# Mutating a nanobody against a YCII-related protein

The target is a YCII-related domain-containing protein from *Actinomarinicola tropica*.

Target sequence: MYLVTLEITDPTHAGAHAPGHAAWIDRGVEDGVFLLVGSVPGRGGAILARRTSEATLSARVHQDPFVAHGVATPTITEIVPSRIHPELAAAVGR

Starting nanobody, numbered sequentially like the target: QVQLQESGGGLVQPGGSLRLSCAASGDFSSDTVVGWYRQAPGHQRELVAVKISEDTTIYTESVKGRFTISRDNARKMVYLQMNSLKPEDTAVYYCNARVSRRRGRTIRYKAYWGQGTQVTVSS

The two are predicted to dock like this:
Amino acid sequence: MYLVTLEITDPTHAGAHAPGHAAWIDRGVEDGVFLLVGSVPGRGGAILARRTSEATLSARVHQDPFVAHGVATPTITEIVPSRIHPELAAAVGR
Amino acid sequence: QVQLQESGGGLVQPGGSLRLSCAASGDFSSDTVVGWYRQAPGHQRELVAVKISEDTTIYTESVKGRFTISRDNARKMVYLQMNSLKPEDTAVYYCNARVSRRRGRTIRYKAYWGQGTQVTVSS
């Protein structure tokens, strides 16, 4: 399981790429890879991802228009779950 | 730390070809994401091509079928083959590398840029 953070490092062109970024998010959710996508106010975006390898997730993240055009700097962190709320167990399951 | 130096720019007639080269030094590996960007006077820098992996390459629509990005990992080189050049391709072309930095289970991708090489397509 992975946490992706998208730190906004050059906001100057964020508006120009926002529609493509939203479409990229929607595809990740539709594909069943993005479980949760949200913003961290003042910093950027956060994504909880599953059912992917690190390499496959990296390739997906680099297709984000925000990453490709230098609006955001991505970080990928592997999370090994130790405790899962029962309401999420089936969604995090394989 | 990566340093990038472009070469191969110049003046070419419409319909002609050029091959841009980018020499990398420092932390450059097979998992480095490489790309070419361009900036015309009065315009923002735009993506031309990004080679994310051996299986995944992004091209801007206006260059699809005409431009090809490639790399030589042993020589730490990135190339852009530009065919069927048009006046609209006139710009400064920048090499870009996104280098992974691993610390434990976390990977951060930092971008590095070259100084650019001028391409002018004029009759």

All structures and binding effects here are computational predictions, not experimental measurements.

## Round 1: V33Y, I52E, Y109F

The nanobody's V33 (CDR1), I52 (CDR2) and Y109 (CDR3) all touch the target's helical H62. I52 also meets target Q63, while Y109 hydrogen-bonds to target S58, lies against P74 and I76, and pairs backbones with P74. What follows from enlarging 33, charging 52 and removing the hydroxyl at 109?

Result: Predicted affinity is lower, and the starting design remains the current lead. The model finds no reliable pose. Crowding or a buried charge near target H62 could be responsible.

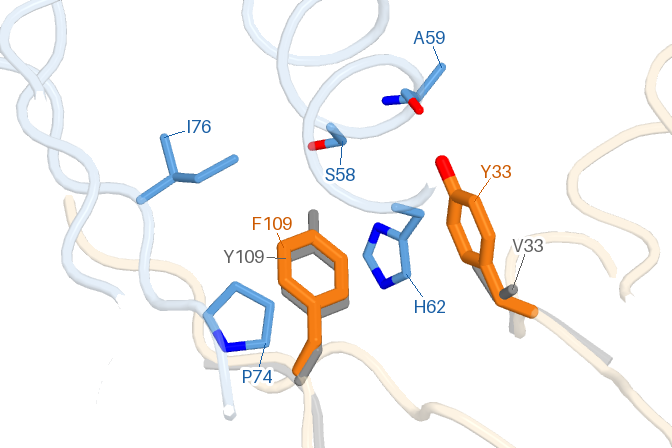
Y109F and V33Y near target S58, H62, P74 and I76, with old side chains gray, new ones orange and target residues blue. Throughout, dashed lines are the polar contacts of just the one model drawn; the description keeps to bonds found in a majority of the models.

## Round 2: I107V

In CDR3, I107 touches target E54 and makes a backbone hydrogen bond with I76, on a target strand. Does one carbon fewer matter?

Result: Predicted affinity rises, and this variant becomes the current lead. V107 keeps the backbone bond but leaves target E54. Nanobody Y37 gains packing with target A68, and R98 with target H62 and V67, while T56 largely loses target Q63. The smaller side chain may let the nanobody settle more comfortably.

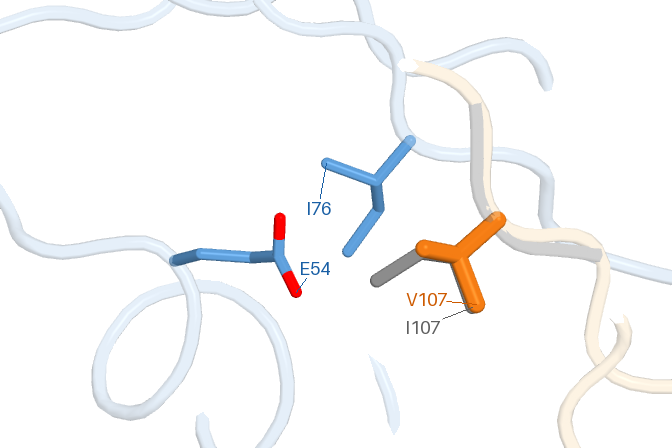
I107V beside target E54 and I76.

## Round 3: V33T, Y109L

Nanobody V33 rests against target H62, and Y109 spans target S58, H62, P74 and I76. Can polar threonine and nonaromatic leucine stand in?

Result: The predicted loss is large, with no dependable pose, so neither mutation is kept. Less hydrophobic cover around target H62 is a plausible cause.

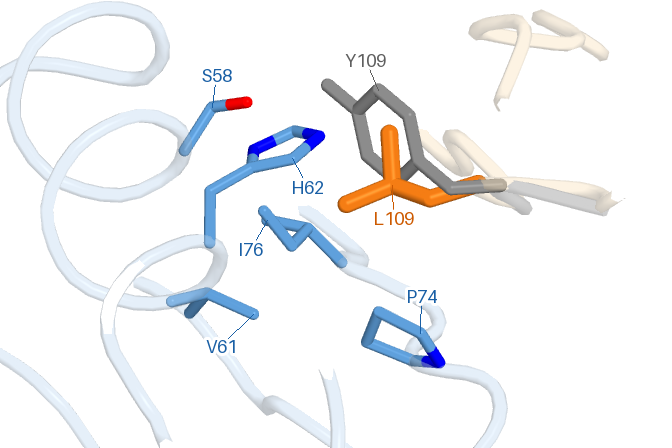
Y109L among target S58, V61, H62, P74 and I76.

## Round 4: V33L, I52V, R105L

Nanobody V33 contacts target H62, and I52 now contacts A59 and H62. In CDR3, R105 lies along target E78, forming a salt bridge and a backbone hydrogen bond. How do three aliphatic replacements fare?

Result: The variant is less likely to bind, by the model, and is set aside. L33 still touches target H62, but V52 reaches only A59, and L105 keeps only the backbone bond. Losing the charge pair and some packing probably outweighs a new hydrogen bond from nanobody Q44 to target H17.

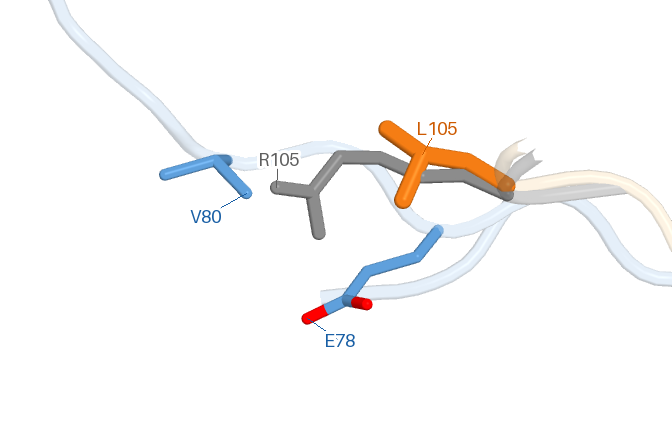
R105L near target E78 and V80.

## Round 5: R105N, V107I, Y109L

Nanobody R105, V107 and Y109 pair backbones with target E78, I76 and P74. R105 adds its salt bridge, and Y109 its ring packing and bond to target S58. What happens when all three side chains change?

Result: Predicted affinity falls, leaving the current lead in place. The backbone bonds survive, I107 touches target E54 again, and nanobody R98 gains a hydrogen bond to target H62. However, N105 trades the salt bridge for a bond to E78's backbone, and L109 loses target S58 and I76. Backbone pairing alone seems insufficient.

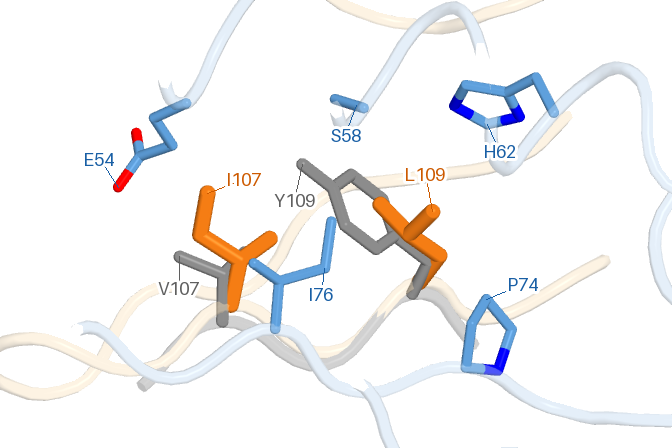
Y109L and V107I with target E54, S58, H62, P74 and I76.

## Round 6: R98M, Y109L

CDR3's R98 touches target H62 and V67 and hydrogen-bonds to the backbone of V67 and A68. Nanobody Y109 bridges the target's helix and strand. Will two nonpolar side chains serve?

Result: The pair is predicted to be strongly damaging and is dropped. No convincing complex emerges. Y109L still allowed a pose in round 5, which casts suspicion on the uncharged methionine without isolating it.

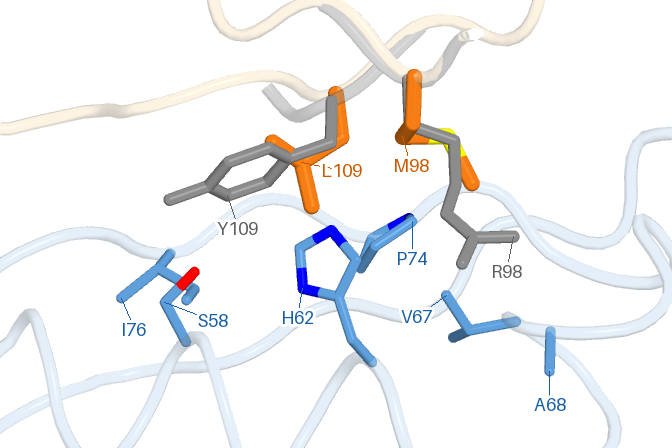
Y109L and R98M near target S58, H62, V67, A68, P74 and I76.

## Round 7: R98T, R105L

Nanobody R98 bonds to the target backbone at V67 and A68, and R105 pairs with target E78. Can the design spare both positive charges?

Result: Predicted affinity is much lower, and the current lead stands. The model cannot place this variant with confidence. R105L retained a pose in round 4, so short, neutral T98 may add to the harm.

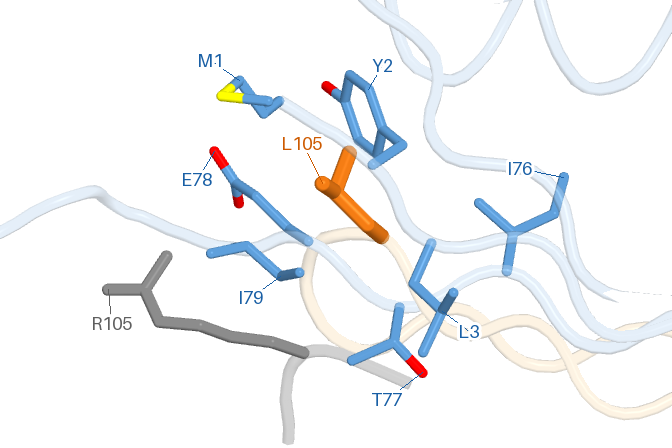
R105L, with the variant laid onto the earlier design's pose, near target T77, E78 and I79.

## Round 8: I58L, R98Q, V107D

The nanobody's I58, in CDR2, touches target Q63. Its R98 bonds to target V67 and A68, and V107 pairs with target I76. What do an isomer, an amide and an acid bring?

Result: They bring a large predicted loss and an uncertain pose, and none is retained. Q98 lacks a positive charge, and D107 might be repelled by target E54 and E78, though the effects cannot be separated.

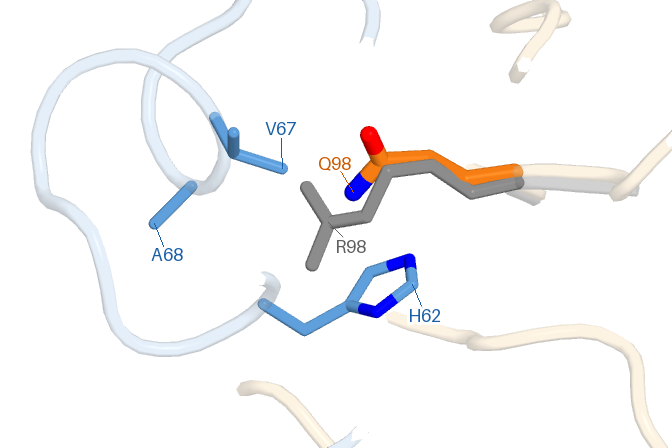
R98Q, overlaid on the earlier design's pose, beside target H62, V67 and A68.

## Round 9: D31S

D31, in CDR1, has no lasting contact with the target. What does swapping its carboxylate for a hydroxyl do?

Result: The variant is far less likely to bind, by the model, and has no trustworthy pose, so D31 stays. Interface contacts do not explain this. The aspartate might support the nanobody's own loop shape.

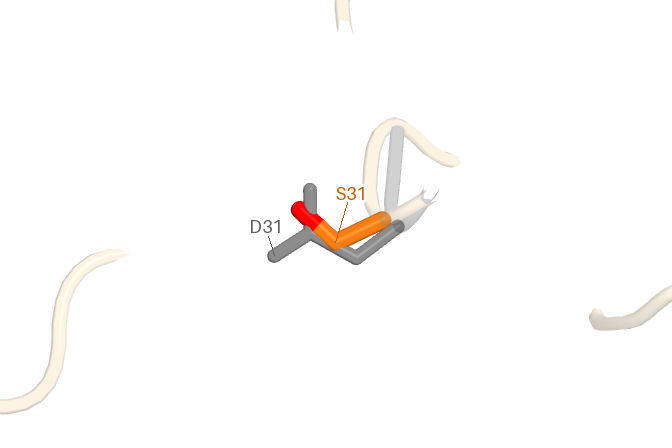
D31S, overlaid on the earlier design's pose, with no target residue close enough to draw.

## Round 10: R98A, R105Q

Nanobody R98 reaches the backbone of target V67 and A68, while R105 forms the salt bridge to target E78. How do a methyl group and a neutral amide compare?

Result: Predicted affinity falls sharply, no pose is well supported, and both mutations are discarded. As in round 7, removing both charges probably weakens two separate attachment points.

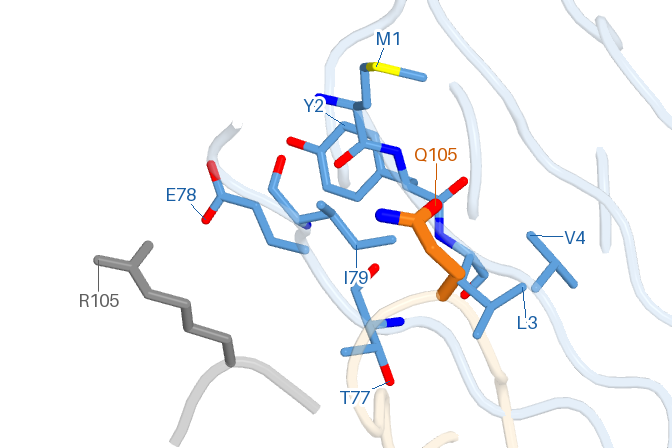
R105Q, overlaid on the earlier design's pose, near target T77, E78 and I79.

## Round 11: V33H, I52S

Nanobody V33 and I52 flank target H62, with I52 also covering A59. Does this helical surface suit polar partners?

Result: This is a predicted loss, and the current lead is unchanged. H33 still meets target H62, but S52 makes no sustained contact. Serine is probably too short to replace the hydrophobic packing.

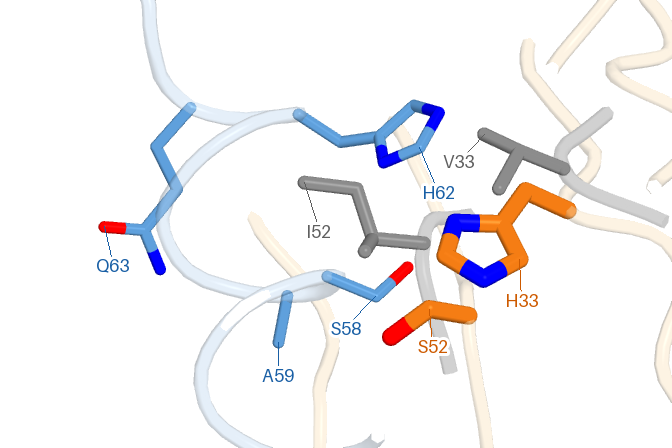
I52S and V33H facing target S58, A59, H62 and Q63.

## Round 12: I52K, T106M, K110R

Nanobody I52 sits against target A59 and H62. In CDR3, T106 touches and hydrogen-bonds to target T77, and K110 only grazes target T73. What comes of longer side chains at all three?

Result: Predicted affinity drops steeply, with no credible pose, and the set is rejected. K52 would put a charge in a packing site, and M106 lacks the hydroxyl to bond with target T77. Either could contribute.

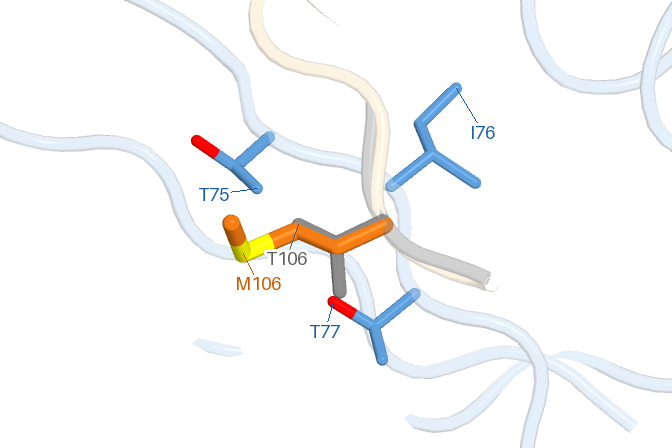
T106M beside target T75, I76 and T77.

## Round 13: T56A, R108K, Y109W

CDR2's T56 only brushes target Q63. CDR3's R108 forms a salt bridge with target E7 and touches T73, while Y109 bonds to target S58 and contacts H62, P74 and I76. How do two smaller side chains and a larger ring fare?

Result: Predicted affinity is higher, and all three enter the current lead. W109 packs with target S58, H62, P74 and I76, without tyrosine's hydrogen bonds. K108 leaves target E7 and T73 for T75, A56 stays marginal, and nanobody R98 loses packing with target H62 and V67. The broader ring may fill the space between helix and strand better, but the credit is shared.

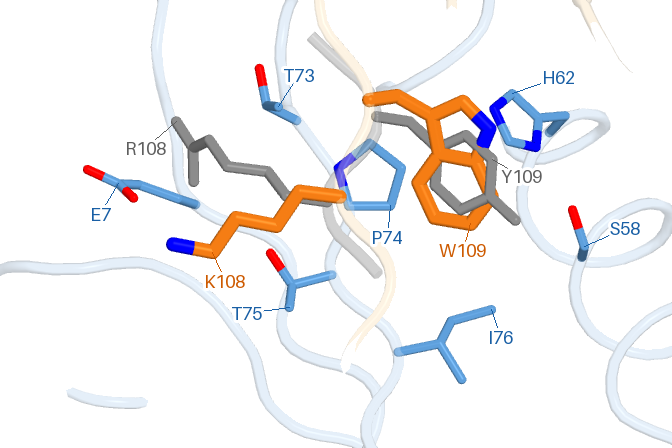
Y109W and R108K with target E7, S58, H62, P74, T75 and I76.

## Round 14: V33N, K108Y, W109Q

Nanobody V33 contacts target H62, K108 contacts T75, and W109 fills the space from S58 to I76. Can two amides and a tyrosine do these jobs?

Result: The trio is predicted to be severely damaging and is not carried forward. Its placement is unresolved. The amides likely remove too much nonpolar surface around target H62.

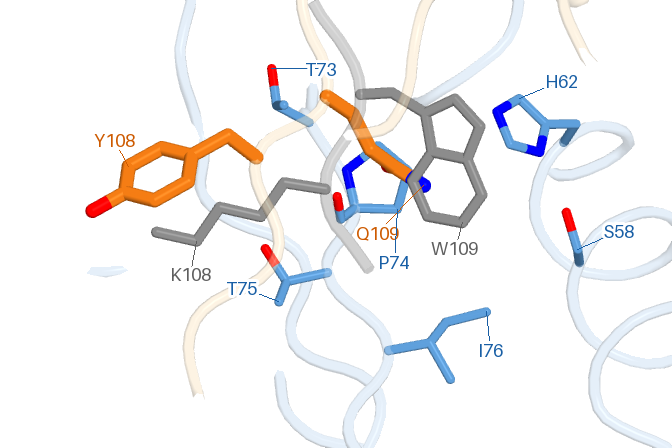
W109Q and K108Y, overlaid on the earlier design's pose, near target S58, H62, P74, T75 and I76.

## Round 15: T106Q, V107W

Nanobody T106 hydrogen-bonds to target T77, and V107 to the backbone of I76. What does extra bulk along this strand do?

Result: Predicted affinity is lower, so the current lead holds. Both bonds persist, Q106 adds target T75, and W107 adds packing with target E54, I76 and E78. Yet nanobody R102 loses its salt bridge to target E54, and I58 loses target Q63. Bulk at 107 may displace more useful contacts, consistent with round 2.

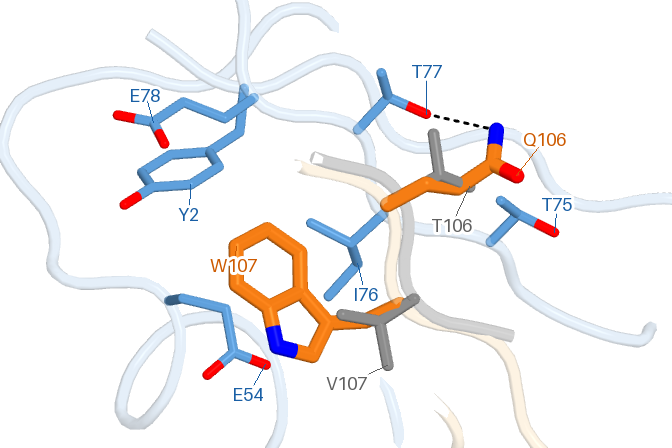
V107W and T106Q with target E54, T75, I76, T77 and E78.

## Round 16: V33I, R98K

Nanobody V33 touches target H62. R98 touches target A68 and bonds to the backbone of V67 and A68. What do two conservative swaps yield?

Result: They yield a predicted gain, and both join the current lead. I33 keeps the contact with target H62, while K98 only skims H62, V67 and A68. The contacts do not explain the gain. Isoleucine may fit more snugly, and positive charge at 98 may matter more than arginine's hydrogen bonds.

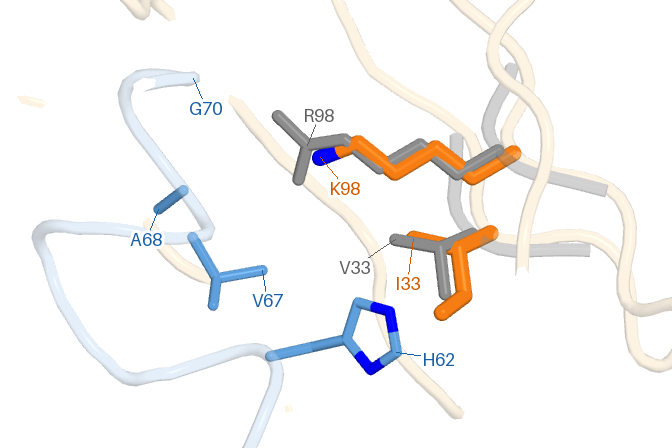
R98K and V33I near target H62, V67, A68 and G70.

## The final design

The best design carries V33I, T56A, R98K, I107V, R108K and Y109W. Its predicted affinity is far higher than the start's, and its interface is confidently modelled.

Final sequence: QVQLQESGGGLVQPGGSLRLSCAASGDFSSDTIVGWYRQAPGHQRELVAVKISEDATIYTESVKGRFTISRDNARKMVYLQMNSLKPEDTAVYYCNAKVSRRRGRTVKWKAYWGQGTQVTVSS

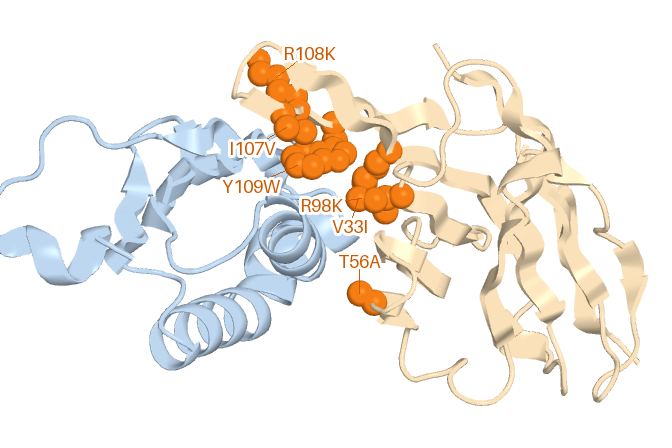
The final complex, with the target pale blue, the nanobody pale orange and side chains that differ from the start as orange spheres.

## What this target wants

The predictions favor a CDR3 that pairs backbones with the target strand at I76 and E78. Along it, they favor arginine at 105 for target E78, threonine at 106 for T77, small valine at 107, and a large aromatic at 109 between the strand and target H62. Nanobody R102 pairs with target E54, and K108 rests against T75.

Against target A59, H62 and Q63, they favor branched hydrophobic side chains, with isoleucine at nanobody 33, 52 and 58. Framework Y37 and L47 meet the target around A68 and H69, and Q44 bonds to target H13.

The model disfavors variants with neutral residues at nanobody 98 or 105, polar ones at 33 or 52, nonaromatic ones at 109, or bulk or negative charge at 107. Most of these came in combinations, so individual blame is tentative. Only I107V and D31S were tested alone, and the latter argues for keeping D31 even though it makes no steady contact with the target.